## Starting design

The starting design was a 64-residue minibinder with two helices, set against a bacterial SnoaL-like domain-containing protein.

Target: MTTTDVHVVLEDWAAAWSSHDPERVLALFTDDCVYEEVTFGVVMRGRNELRAFAEAAFDAVPDFTFQLTSRFAGDSLAGIEWIMSGTHQGDFPGLPATGKRFSGIRGATIIEIVGGKIRRESDYWDAATFMKQVGLLPAP

Starting binder: SEKKVKLEFKLLWIKAAAKLVDRFEKEETDEASKGLFKKIKEWQKRTMGKVEKQYEEVLKEEKQ

A model of the two together, with the target as the first chain:
Amino acid sequence: MTTTDVHVVLEDWAAAWSSHDPERVLALFTDDCVYEEVTFGVVMRGRNELRAFAEAAFDAVPDFTFQLTSRFAGDSLAGIEWIMSGTHQGDFPGLPATGKRFSGIRGATIIEIVGGKIRRESDYWDAATFMKQVGLLPAP
Amino acid sequence: SEKKVKLEFKLLWIKAAAKLVDRFEKEETDEASKGLFKKIKEWQKRTMGKVEKQYEEVLKEEKQ
């Protein structure tokens, strides 16, 4: 797999998460994928658990947008930095809906690619700033 | 089942979110914040109870 092919997967990743279609997200992943939300310390294994996560995310924030701000890629590993924005309209499991907008929430993602699909992903992001913007943490 | 997986996902994530909120609460010294954290934790407890009941119903259906 070439570095150019990996960059296509990264663009597809950003597009899929911005599409609000869980099946488009799942199409990027292997059947045996491992998806880690490091910020929450949760690991999703396989497409069924990932589908549940994508559905919950889009139910909570139906207007998610992701903008890639930097990237690097080898033959099978990639890293991206991104900014997410949206409206916290629905409940996310364990976080009550607030109806408030958030913007410019920074994150980073590490991806392992096998056979043109994502086998493993780790997401790291600024939950504190998100929660402050939507009123789930006190602002200074 | 797909319904079962979704409920197990919700139970896992409610617990994870509760741990995250507890960590933020430990770092917070502002007295005005006590009401906010109490409200979030009460909501988490209610939601956990609802999801647990739904999960029990699914398990009951699968045994029959």
């Amino acid at each position: 797999m070439t570095t150019t092919d990996v960059h296509v997967v990264l663009e597809d990743w950003a597009a899929a998460w911005s599409s609000h279609d869980p099946e488009r997200v799942l199409a990027l992943f292997t059947d045996d994928c491992v998806y880690e939300e490091v910020t929450f310390g949760v690991v999703m294994r396989g497409r069924n658990e990932l589908r549940a996560f994508a559905e919950a995310a889009f139910d909570a924030v139906p207007d998610f947008t992701f903008q890639l701000t930097s990237r690097f890629a080898g033959d099978s590993l990639a890293g991206i930095e991104w900014i997410m924005s949206g409206t916290h309209q629905g409940d996310f499991p364990g976080l009550p809906a607030t109806g408030k907008r958030f913007s410019g929430i920074r994150g980073a993602t590490i991806i392992e690619i096998v056979g043109g699909k994502i086998r493993r992903e780790s997401d790291y992001w600024d939950a504190a700033t998100f929660m402050k913007q939507v009123g789930l943490l006190p602002a200074p | 089942s797909e319904k079962k997986v979704k409920l197990e996902f919700k139970l896992l994530w409610i617990k994870a979110a509760a741990k995250l909120v507890d960590r933020f609460e430990k770092e917070e010294t502002d007295e005005a914040s006590k009401g906010l954290f109490k409200k979030i934790k009460e909501w988490q407890k209610r939601t956990m109870g609802k999801v647990e009941k739904q999960y029990e119903e699914v398990l009951k259906e699968e045994k029959q």

Binder helix 1 ran from target N48 and E55, across a largely hydrophobic patch around F40, F53 and P93, to M131. Helix 2 lay against the target loops at D91–P96 and L136–P138. All structures and binding effects here were computed, and none was measured.

Each candidate was built from and compared with the reference, the best design so far. Replacements always name binder residues.

## Candidate 1

E28D+W43G+Q44E ranked lower than the starting design. Originally, binder E28 touched target P138, W43 covered target D91 and G94–P96, and Q44 hydrogen-bonded to the target G94 backbone. The candidate had no reliable pose, so its contacts could not be read or the loss assigned to one replacement.

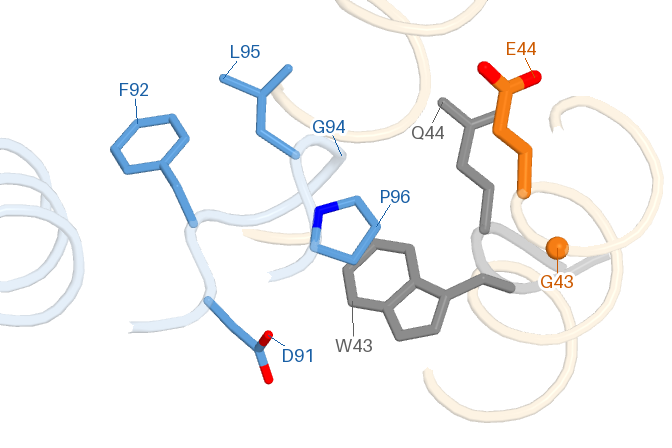
W43G+Q44E beside target D91 and G94–P96, with old side chains gray, new ones orange and target residues blue. In every panel, a dashed line is a polar contact in that particular model; a bond that most other predictions lack is treated as absent in the text.

## Candidate 2

F9V was expected to enhance affinity greatly, and it became the reference. Phenylalanine had contacted target A52, F53, A56 and P93; valine kept A52 and F53 and added E49. The ring may have been too bulky here, with a smaller side chain letting the helix settle better.

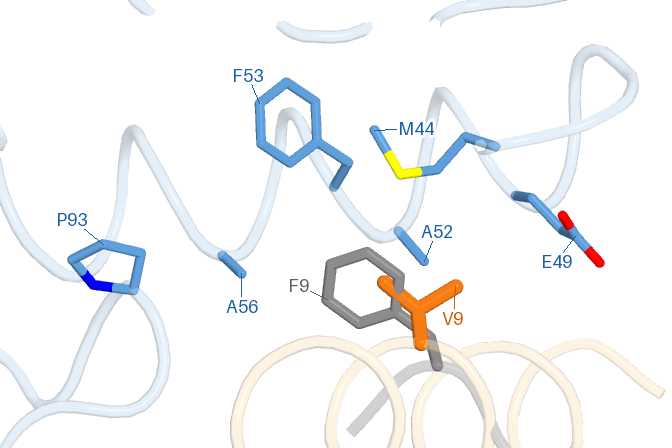
F9V among target E49, A52, F53, A56 and P93.

## Candidate 3

With W13V, the design was expected to be a far weaker binder. Valine still reached target F53, F92 and P93 but lost tryptophan's contacts with E37, F40, V42 and M44. It was probably too short to span the patch.

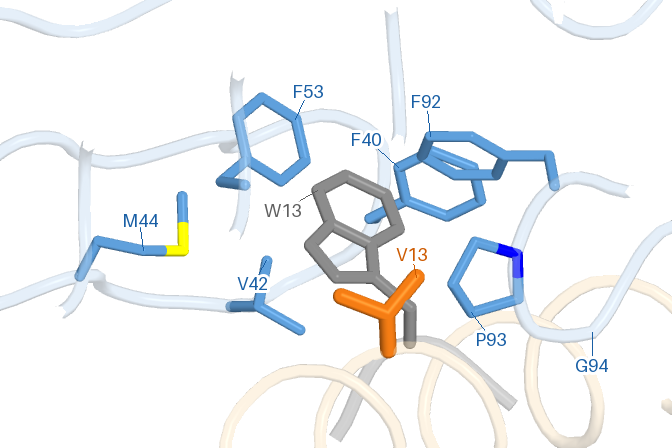
W13V among target F40, V42, M44, F53, F92 and P93.

## Candidate 4

W13F+L36A+W43H ranked far lower. Binder F13 kept tryptophan's partners except target P93. Binder A36 lost leucine's hold on target L136 and L137, and H43 retained only target P96. Thinner packing along helix 2 was a plausible cause, though no replacement was isolated.

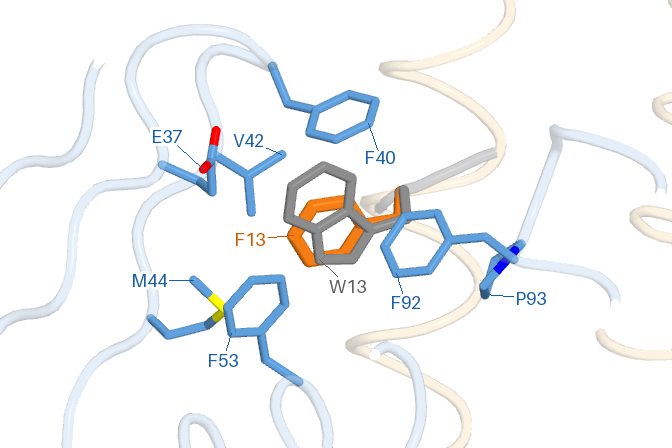
W13F among target E37, F40, V42, M44, F53 and F92.

## Candidate 5

V9I+E28D+I40Y was expected to reduce affinity. Binder I9 lost target F53, while D28, like glutamate, only grazed target P138. Binder Y40 exchanged target L136 for P96 and a hydrogen bond to the G94 backbone, as binder Q44 lost its own bond there. The new bond may therefore have been merely a trade.

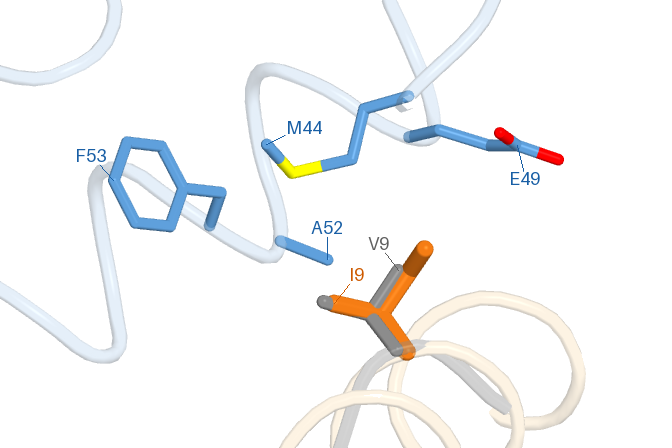
V9I beside target M44, E49, A52 and F53.

## Candidate 6

W43F left predicted affinity about the same, and the reference kept tryptophan. Phenylalanine covered the same target residues, D91, G94, L95 and P96, suggesting that a single ring sufficed on this loop.

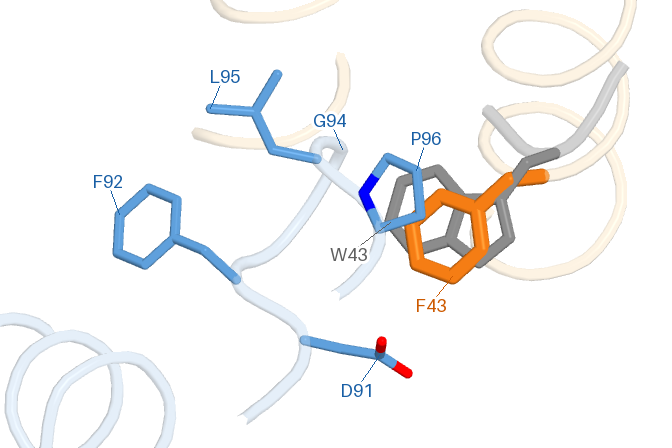
W43F against target D91 and G94–P96.

## Candidate 7

The combination W13F+I14L+W43Y was expected to be a weaker binder. Binder F13 kept all of tryptophan's partners, L14 touched target P93 where isoleucine had skimmed G94, and Y43 added a hydrogen bond to target D91. These contacts did not explain the decline, although binder A17 and L20 both slipped off target F40.

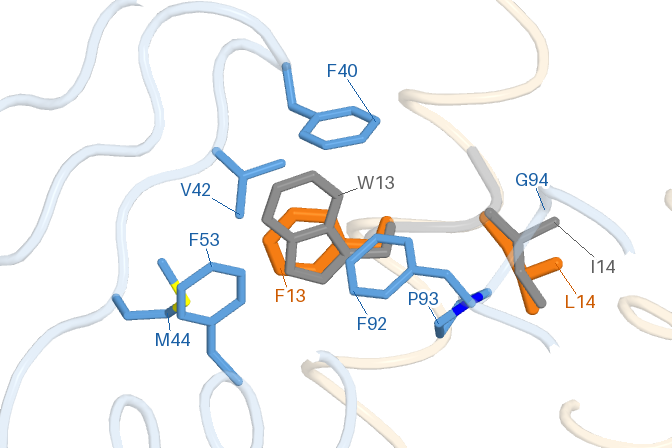
W13F+I14L near target F40, F53, F92, P93 and G94.

## Candidate 8

K6Y+A16K+F37H was expected to reduce affinity sharply. Binder Y6 touched target A52 but lacked lysine's salt bridge to E55. Binder K16 lay on target G41 and V42 instead of F40, and H37 lost phenylalanine's packing on target L137 and P138. Both the lost charge pair and the poorer hydrophobic fit could have contributed.

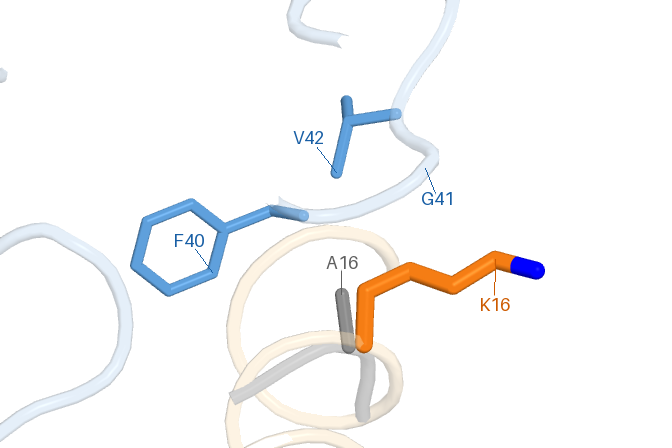
A16K beside target F40, G41 and V42.

## Candidate 9

E28L ranked about level with the reference and was not kept. Glutamate in this binder loop had only brushed target P138, and leucine brushed L137 and P138, apparently too lightly to matter.

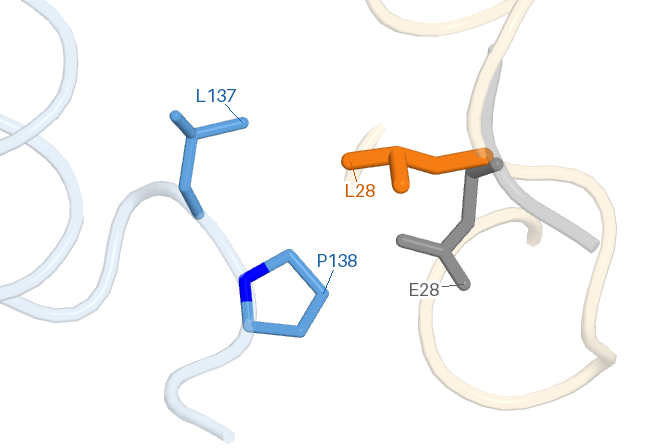
E28L near target L137 and P138.

## Candidate 10

F24S made little difference to expected affinity and was not carried forward. Phenylalanine had rested on target A128, M131 and L137, whereas serine scarcely reached L137. Either that packing contributed little, or new contacts elsewhere, including binder K10 and I14 on target P93, offset its loss.

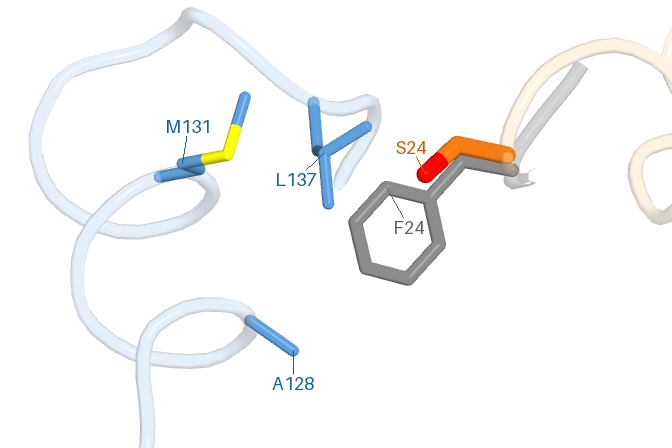
F24S facing target A128, M131 and L137.

## Candidate 11

F37W was expected to give a weaker binder. Both rings lay on target L137 and P138, so the contacts offered no explanation. The larger indole may have fitted less comfortably.

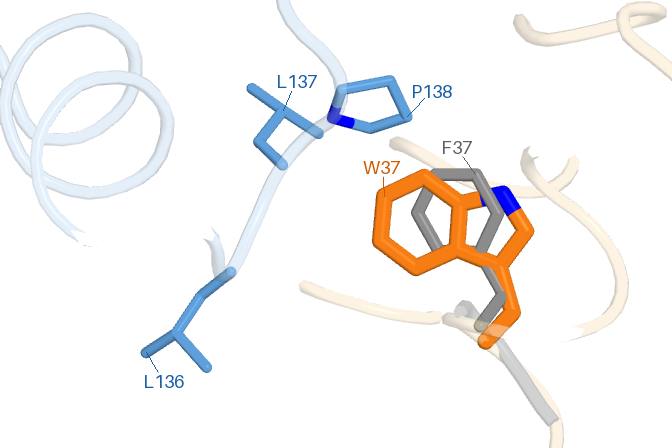
F37W beside target L136, L137 and P138.

## Candidate 12

W13Q ranked lower. Of the broad target patch that tryptophan had covered, glutamine held only P93. A flexible, polar amide was probably a poor match for these mostly nonpolar side chains.

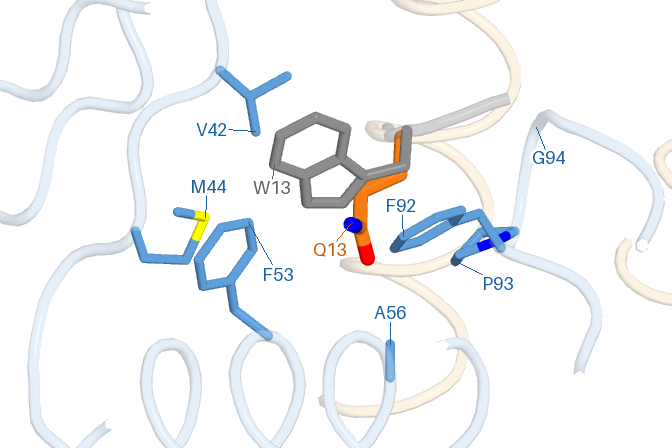
W13Q among target V42, M44, F53, F92 and P93.

## Candidate 13

Expected affinity was essentially unchanged by E28Y, so glutamate stayed. Tyrosine turned a glancing contact with target P138 into packing on L137 and P138. Added contact at this edge of the interface evidently brought no clear benefit.

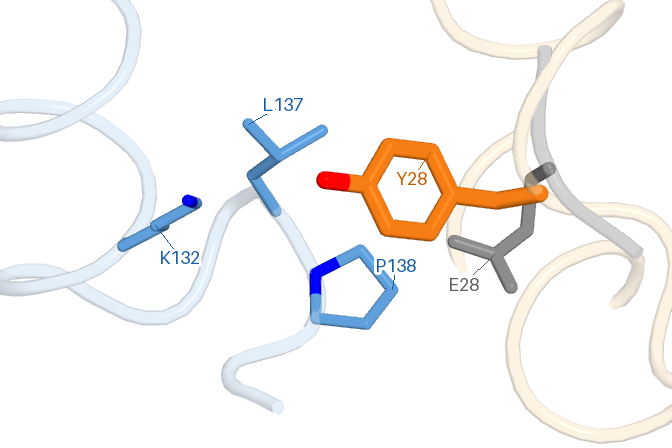
E28Y near target K132, L137 and P138.

## Candidate 14

W13H was expected to reduce affinity. Histidine kept target M44, F53, F92 and P93 but missed E37, F40 and V42. Its small, polar ring seemed unable to replace tryptophan's broad hydrophobic face.

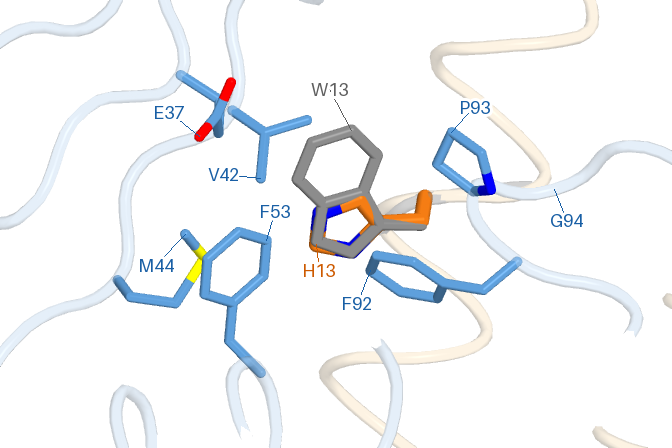
W13H among target E37, V42, M44, F53, F92 and P93.

## Candidate 15

E2R+W13F+W43F was expected to be a stronger binder, and it became the reference. Binder E2 had sat near the like-charged target E55. Arginine instead formed a salt bridge with target E23 and packed against R51, despite their shared positive charge. Both phenylalanines kept the tryptophans' partners.

Better charge pairing was a plausible source of the gain, since W43F alone had been neutral. However, neither E2R nor W13F was tried singly, so the credit stayed with the combination.

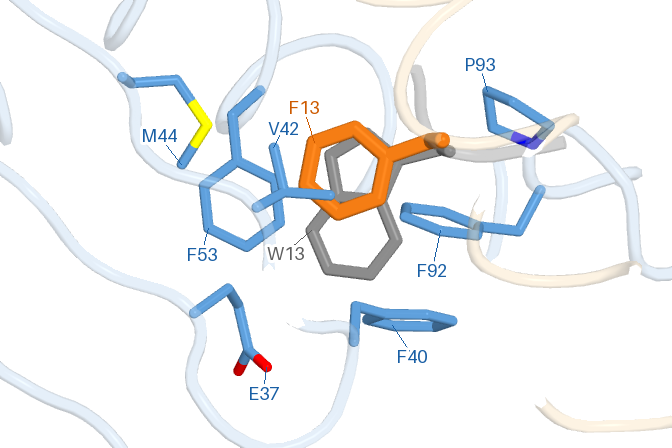
W13F among target E37, F40, V42, M44, F53, F92 and P93.

## Candidate 16

K10A ranked about the same as the new reference, which kept lysine. Both side chains touched target P93, suggesting that lysine's length and charge added little here.

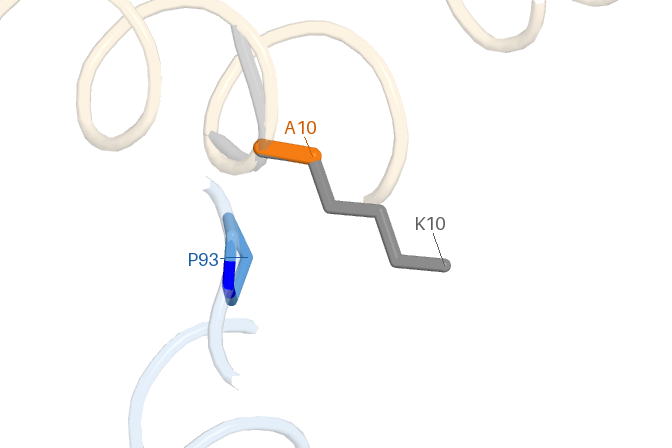
K10A beside target P93.

## Candidate 17

Q44R was expected to reduce affinity. Glutamine had packed on target G94 and hydrogen-bonded to its backbone, while arginine made no lasting contact with the target. The shorter, neutral amide probably suited this loop better.

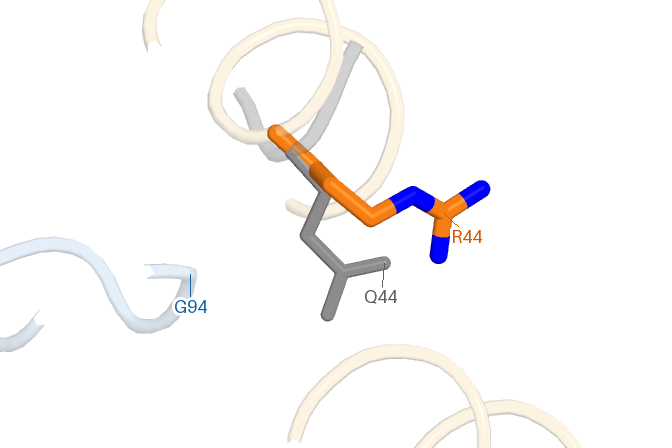
Q44R near target G94.

## Final design

Candidate 15 was the best overall, carrying E2R+F9V+W13F+W43F. It ranked far higher than the starting design, and its interface was predicted with confidence.

Final binder: SRKKVKLEVKLLFIKAAAKLVDRFEKEETDEASKGLFKKIKEFQKRTMGKVEKQYEEVLKEEKQ

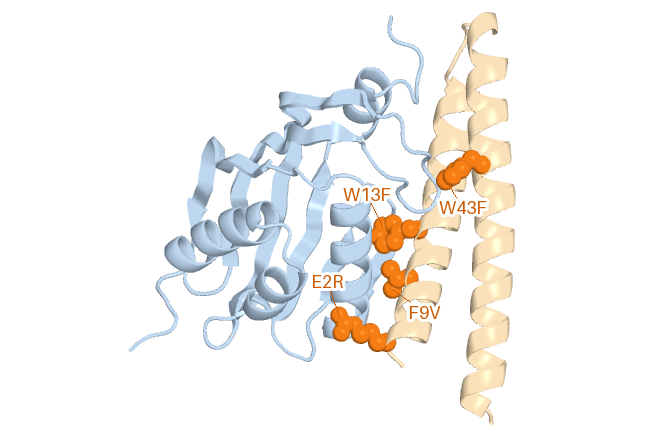
The final complex, with the target pale blue, the binder pale orange and side chains that differ from the start as orange spheres.

## What the target wants

The predictions favored a large, hydrophobic aromatic at binder position 13, spanning the target patch from F40 and M44 to F53, F92 and P93. Tryptophan and phenylalanine both covered it, while valine, glutamine and histidine ranked lower. Nearby, at binder position 9, compact valine against target E49 and A52 was strongly preferred to phenylalanine.

On binder helix 2, they favored phenylalanine over tryptophan at 37, against target L137, and glutamine over arginine at 44, bonded to the target G94 backbone. Either tryptophan or phenylalanine served at binder 43, over target D91–P96.

Evidence from combinations was less certain. It supported positive charges at binder 2 and 6, facing target E23 and E55, along with alanine at binder 16 and leucine at 36, and it cautioned against glycine or histidine at 43. Binder positions 10, 24 and 28 tolerated the single replacements tried, but offered no predicted gain.